The target is StAR related lipid transfer domain containing 4, from Otophysi.

Target sequence: MTWCMMLITAVLQMLARVSPAELQQALGSLHALSESQWSIAKKSKDVTVWRRASQEFSGFLYKAEGSVAETPQRVMDHIRPGARRLHWDRMLTSLEILQTLDQGCCVVRYTTAGQLWNIISPREFVDFSCTSEYQRGLLSCGVSVEHDEQRAGLVRGFNHPCGWFCVPAQDSDLSVLTGYIQTELRGMLPQPAVDTAMASGLLHFYSDLRRALNT

Starting minibinder sequence: NAIERRKAEVAAIMRGILAEYERTLARLMKAGGGEREALKQRLRELNAQVAAYLAEMQRLEALQQ

All structures and binding changes described here are computational predictions, not experimental observations.

## Variant 1: M57W

The starting design is the first baseline. In its second helix, M57 rests against target W117, and M57W replaces it with tryptophan. The variant is predicted to bind far worse. It cannot be placed on the target with confidence, so its contacts are unknown. A rigid indole may not fit beside W117 where a flexible methionine does.

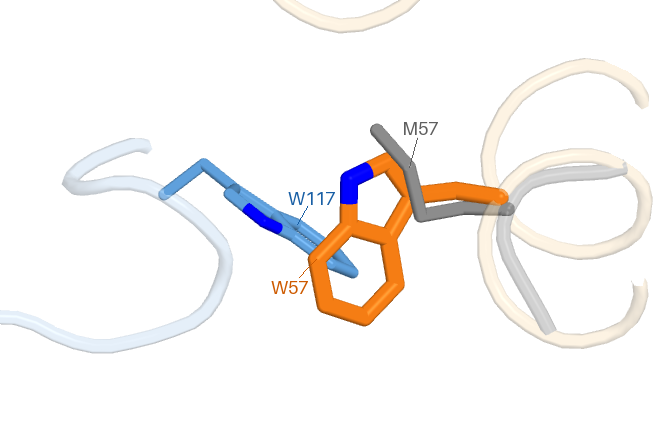
Binder mutation M57W near target W117, with the variant superposed on the baseline pose, the old side chain in gray, the new one in orange and the target residue in blue. These views use one predicted model apiece and draw its polar contacts as dashes; some don't hold up in repeat predictions, and the text doesn't count them.

## Variant 2: Y21F

Y21F removes the hydroxyl from a tyrosine in binder helix 1 that lies against target loop residues M188, L189 and P190. Predicted binding is worse, and no reliable bound arrangement emerges. Because the ring is retained, the hydroxyl seems to contribute, although the baseline contacts show no hydrogen bond to the target that would explain this.

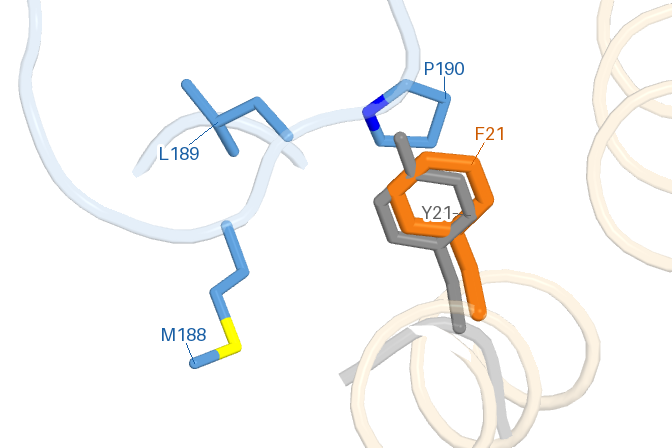
Binder mutation Y21F beside target M188, L189 and P190.

## Variant 3: V50K

V50, in binder helix 2, contacts target P190. With V50K, the binder is predicted to bind far worse, and its position on the target becomes uncertain. Lysine is long and charged, and it is probably costly to accommodate where a compact, nonpolar valine meets a proline ring.

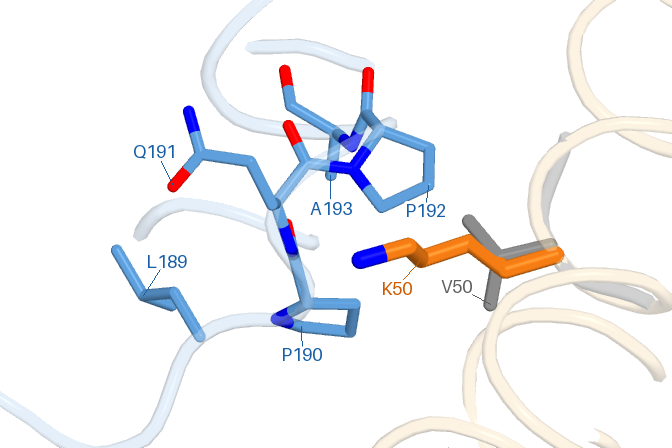
The V50K variant superposed on the baseline pose, with target residues L189 to A193.

## Variant 4: L54I

L54I exchanges a leucine in binder helix 2, which touches target P192, for its isomer. This variant is predicted to bind better and becomes the baseline. I54 contacts A193 and T196 of the target helix instead of P192. Elsewhere, binder L18 gains target L189 and binder E61 forms a hydrogen bond to target W117, while binder A11 loses its contact with W117. Branching closer to the backbone may seat the side chain more snugly and shift the surrounding interface.

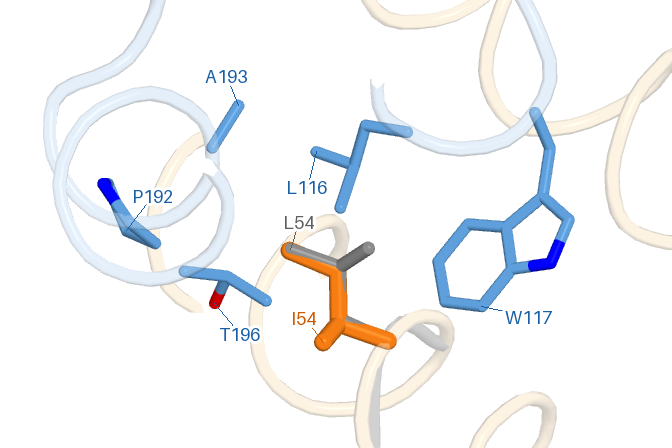
Binder mutation L54I among target L116, W117, P192, A193 and T196.

## Variant 5: N47L

On the L54I baseline, N47L puts a nonpolar residue in place of a helix 2 asparagine that sits against target P192. The prediction is for far worse binding. No dependable model of the complex is obtained. Leucine is close to asparagine in shape, so the loss of polarity or the modest added bulk may be responsible.

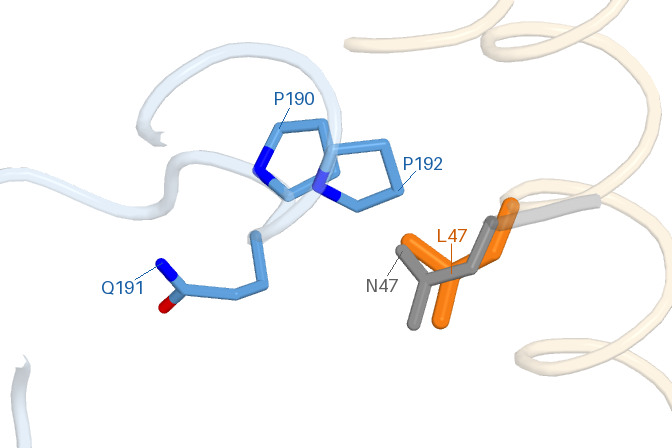
Binder mutation N47L near target P190, Q191 and P192.

## Variant 6: M14W

M14 of binder helix 1 touches target loop residues W117 and I119. Enlarging it through M14W gives a variant predicted to bind worse. The tryptophan reaches the same two residues, but binder L18 loses its contact with target L189. The larger ring finds no new partner and may disturb the packing one helical turn away.

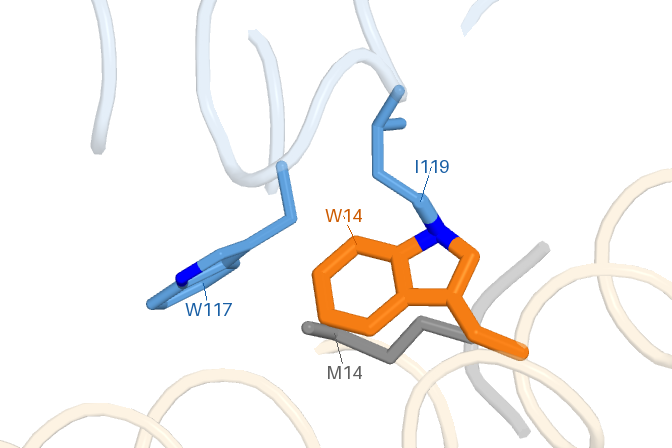
Binder mutation M14W beside target W117 and I119.

## Variant 7: Y21L

Y21L substitutes leucine for the binder tyrosine that spans target M188, L189 and P190. Binding is predicted to be far worse, with no trustworthy placement of the binder. Taken with Y21F, this suggests that hydrophobicity alone is insufficient here, and that both the flat ring and its hydroxyl matter.

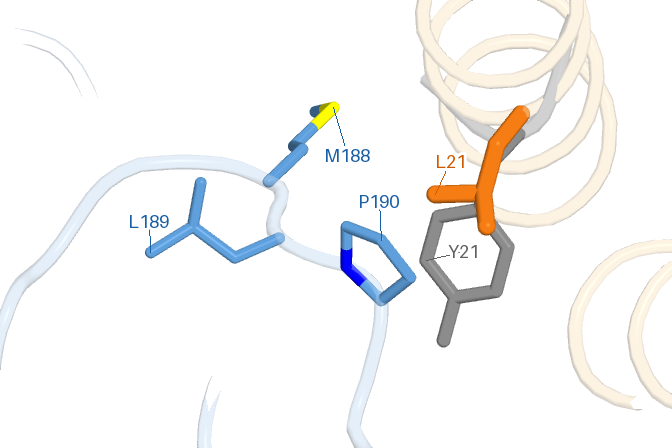
Binder mutation Y21L with target M188, L189 and P190.

## Variant 8: L25M

One turn farther along binder helix 1, L25 contacts target M188, and L25M makes this side chain unbranched. The variant is predicted to bind better, so L25M joins L54I in the baseline. M25 has the same single partner, and the contacts alone do not explain the gain. A longer, more flexible side chain may adapt more closely to the target methionine.

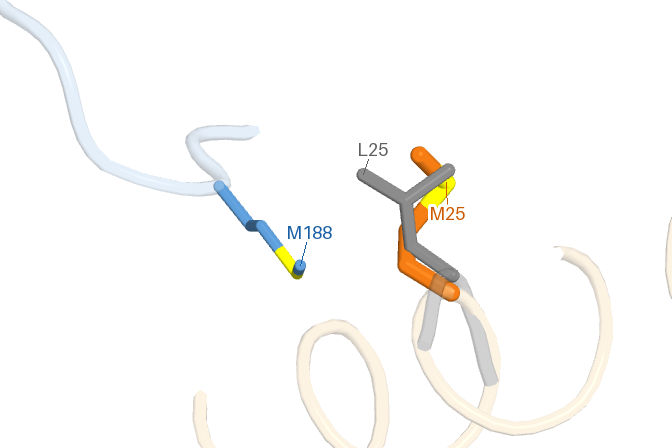
Binder mutation L25M next to target M188.

## Variant 9: E22L

E22, in binder helix 1, only grazes target M188 in the current baseline. E22L replaces its charged side chain with a branched, nonpolar one, and the result is predicted to bind far worse. L22 does settle against M188, so the closer contact does not account for the outcome. Leucine's shape, perhaps combined with the loss of charge, may be unsuitable beside this loop.

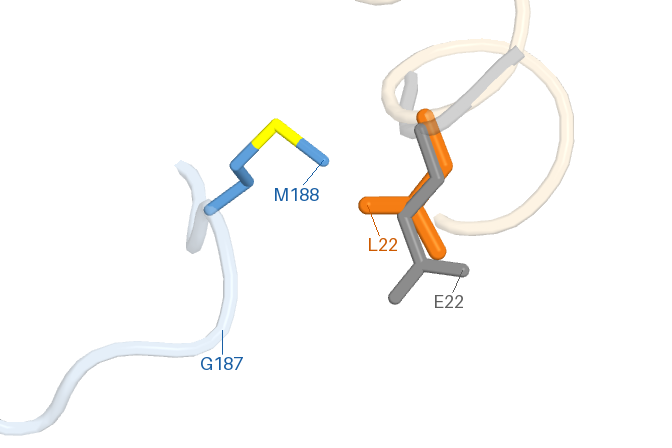
Binder mutation E22L near target G187 and M188.

## Variant 10: L18F

L18F introduces an aromatic ring in binder helix 1, where the baseline leucine now touches target I119 and P190. Predicted binding is better, and the mutation is carried forward with L25M and L54I. F18 keeps both partners and adds target L189 and A193. Binder A11 and R15 also come to rest on target I119, while binder I54 gains target W117 and loses A193. The phenyl ring probably fills the space between the two target loops more completely than leucine does.

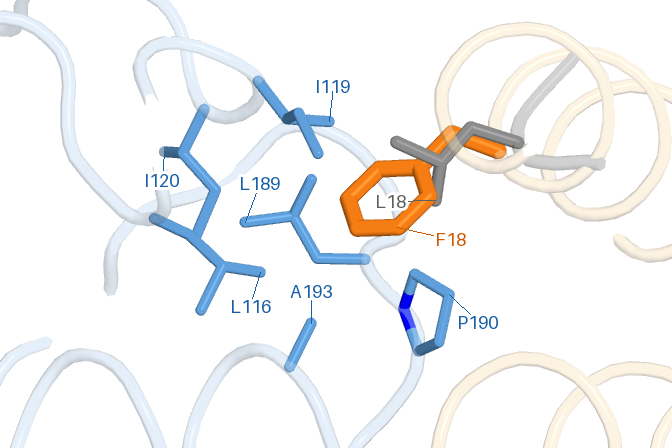
Binder mutation L18F among target L116, I119, I120, L189, P190 and A193.

## Variant 11: F18W

F18W further enlarges the binder residue that contacts target I119, L189, P190 and A193. Relative to the baseline with phenylalanine, the variant is predicted to bind far worse. The complex can no longer be modelled with confidence. The space between the loops is likely limited, and a fused double ring may exceed it.

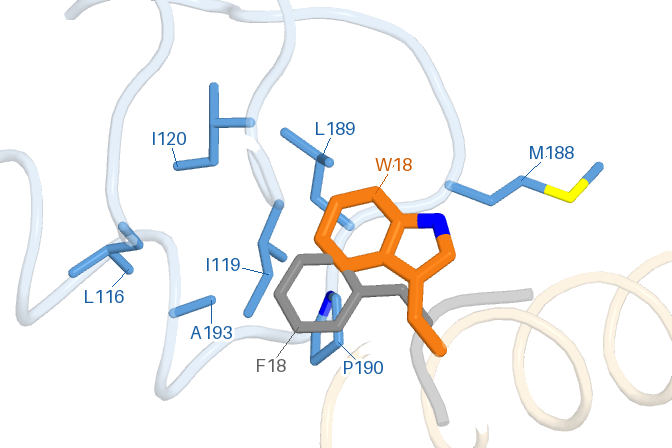
Binder mutation F18W among target L116, I119, I120, M188, L189, P190 and A193.

## Variant 12: E61K

Near the end of binder helix 2, E61 lies against target W117 and forms a hydrogen bond with it. The charge reversal E61K is predicted to make the design bind worse. K61 has no persistent target contact, and binder A11 separates from target I119. Glutamate can accept a hydrogen bond from a donor such as the indole NH, whereas the lysine side chain cannot, which plausibly explains the loss.

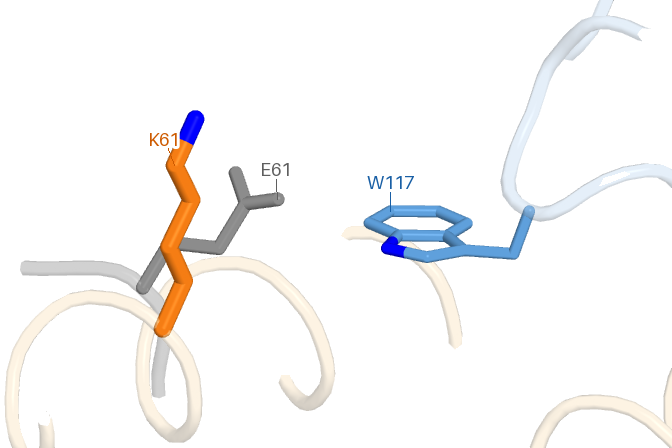
Binder mutation E61K beside target W117.

## Variant 13: A26F

A26, in binder helix 1, makes only marginal contact with target M188, and A26F gives it a large aromatic side chain. The variant is predicted to bind about as well as the baseline, which keeps alanine. F26 does lie against M188. That methionine already meets binder Y21, E22 and M25, so another partner may add little.

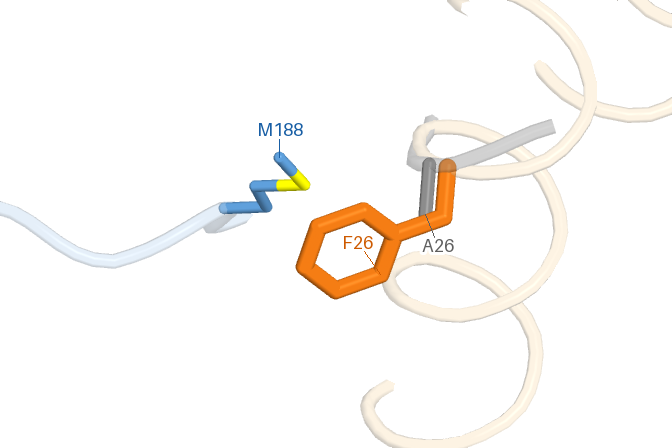
Binder mutation A26F near target M188.

## Variant 14: M29W

M29W places tryptophan late in binder helix 1, where the methionine just brushes target M188. Predicted binding is essentially unchanged, and the mutation is not retained. W29 forms no lasting contact with the target. This position probably lies beyond the productive part of the interface.

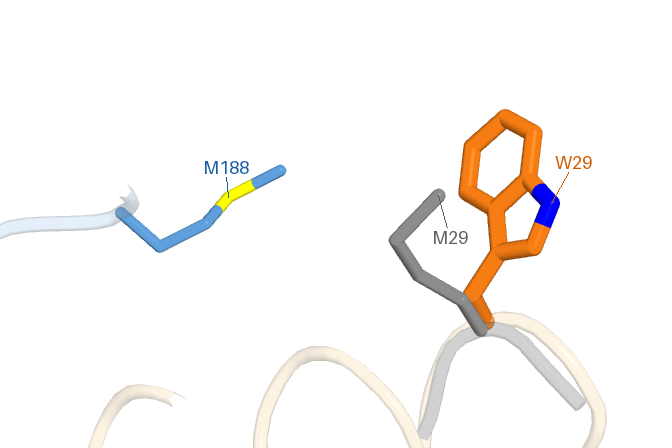
Binder mutation M29W with target M188.

## Variant 15: N47T

Binder N47, which contacts target P192, becomes a small, hydroxyl-bearing residue in N47T. This variant is predicted to bind about as well as the baseline, so asparagine stays. T47 maintains the P192 contact, while binder I54 gains target P192 and loses target L116. The contrast with N47L suggests that position 47 needs a compact, polar side chain, though not necessarily an amide.

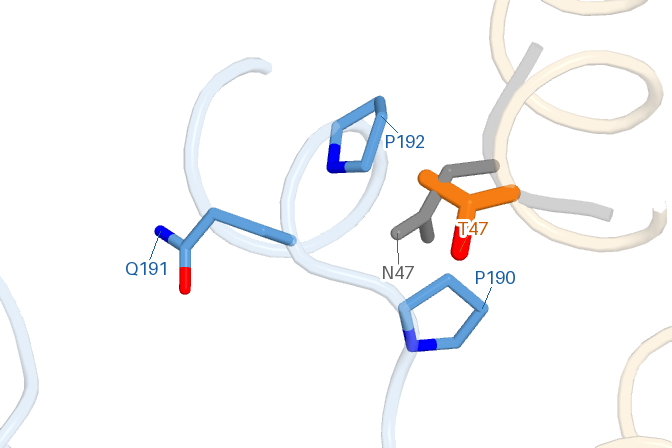
Binder mutation N47T near target P190, Q191 and P192.

## Variant 16: F18V

F18V shrinks the binder side chain that bridges target I119, L189, P190 and A193. The variant is predicted to bind worse. V18 reaches only I119 and P190, and the contacts of binder A11 with target I119 and of binder I54 with target W117 disappear. Valine likely underfills the site. Of the four residues examined at position 18, phenylalanine appears to match the available space most closely.

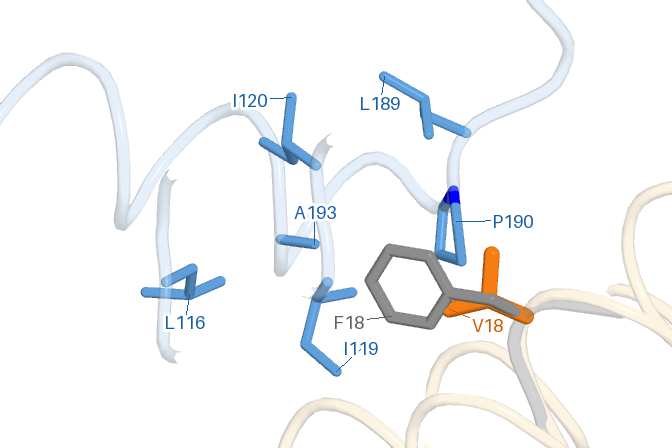
Binder mutation F18V among target L116, I119, I120, L189, P190 and A193.

## Variant 17: E22M

In the present baseline, binder E22 rests against target M188, and E22M replaces it with an uncharged, flexible side chain. No appreciable change in binding is predicted, and glutamate is kept. M22 contacts M188, but binder M25 no longer does, so one contact may simply offset the other. The charge appears dispensable here, which points to side-chain shape as the difficulty with E22L, although that mutation was made on an earlier baseline.

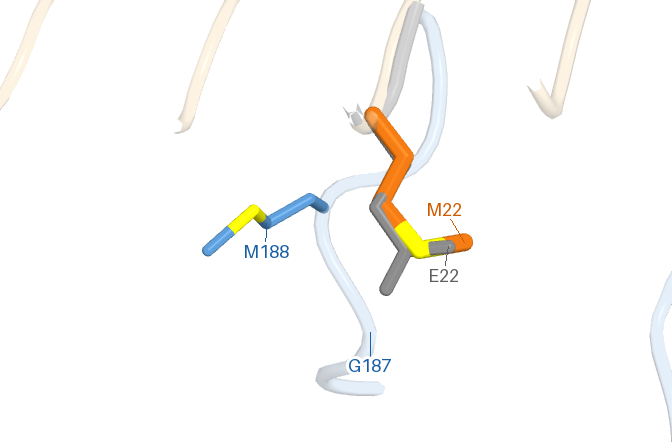
Binder mutation E22M near target G187 and M188.

## Variant 18: V50M

V50M lengthens the binder side chain facing target P190 while keeping it nonpolar. Far worse binding is predicted, and the baseline stands. M50 still touches P190, and binder I54 gains target P192 and A193. In helix 1, however, binder A11 and R15 lose target I119, and binder F18 loses target A193. The longer side chain may tilt the binder away from these contacts. Together with V50K, this suggests that position 50 has little room to spare.

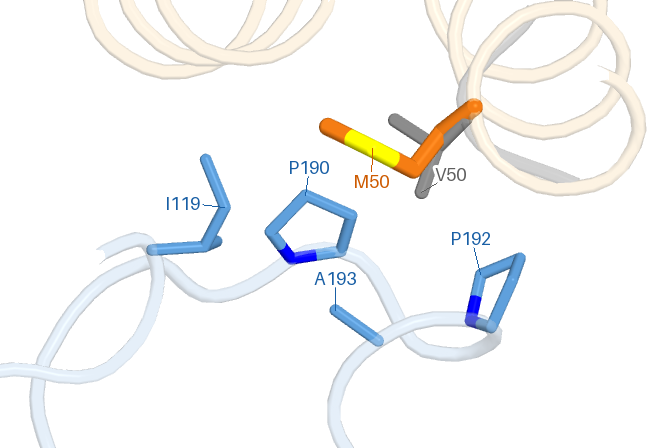
Binder mutation V50M with target I119, P190, P192 and A193.

## Final design

The best design of the series carries L18F, L25M and L54I, and it is predicted to bind far better than the starting design. Its interface is modelled with confidence.

Final sequence: NAIERRKAEVAAIMRGIFAEYERTMARLMKAGGGEREALKQRLRELNAQVAAYIAEMQRLEALQQ

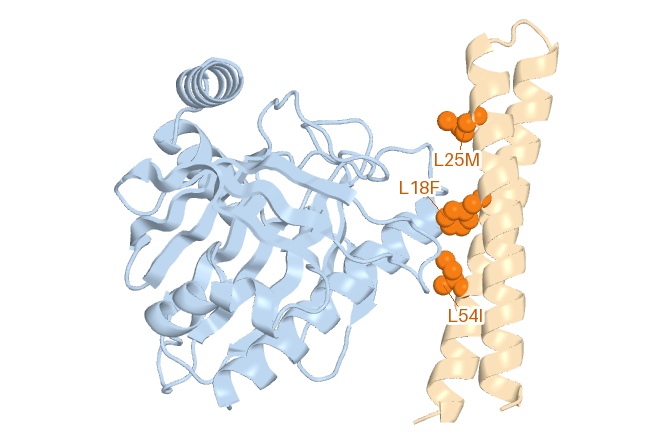
The whole final complex, with the target in pale blue, the binder in pale orange and the side chains introduced by L18F, L25M and L54I as orange spheres.

## What the target wants from a binder

The predictions favor a closely fitted, largely nonpolar face covering two target loops, L116 to I120 and M188 to P190, and the helix that follows P190. On binder helix 1, they favor phenylalanine at position 18 to bridge the loops, tyrosine at 21 across target M188 to P190, and flexible methionines at 14, against target W117 and I119, and at 25, against target M188.

On binder helix 2, the preferred residues are a compact, polar asparagine or threonine at 47 beside target P192, a small valine at 50 on target P190, and isoleucine at 54 against target L116, W117 and T196. Target W117 is also served by methionine at 57 and a hydrogen-bonding glutamate at 61.

The predictions disfavor tryptophan at binder positions 14, 18 and 57, a smaller side chain at 18, phenylalanine or leucine at 21, leucine at 22 or 47, long side chains at 50 and lysine at 61. Large aromatic residues at the peripheral positions 26 and 29 bring no expected benefit. Overall, the predictions favor matching the size and shape of each side chain to its site over simply adding hydrophobic bulk.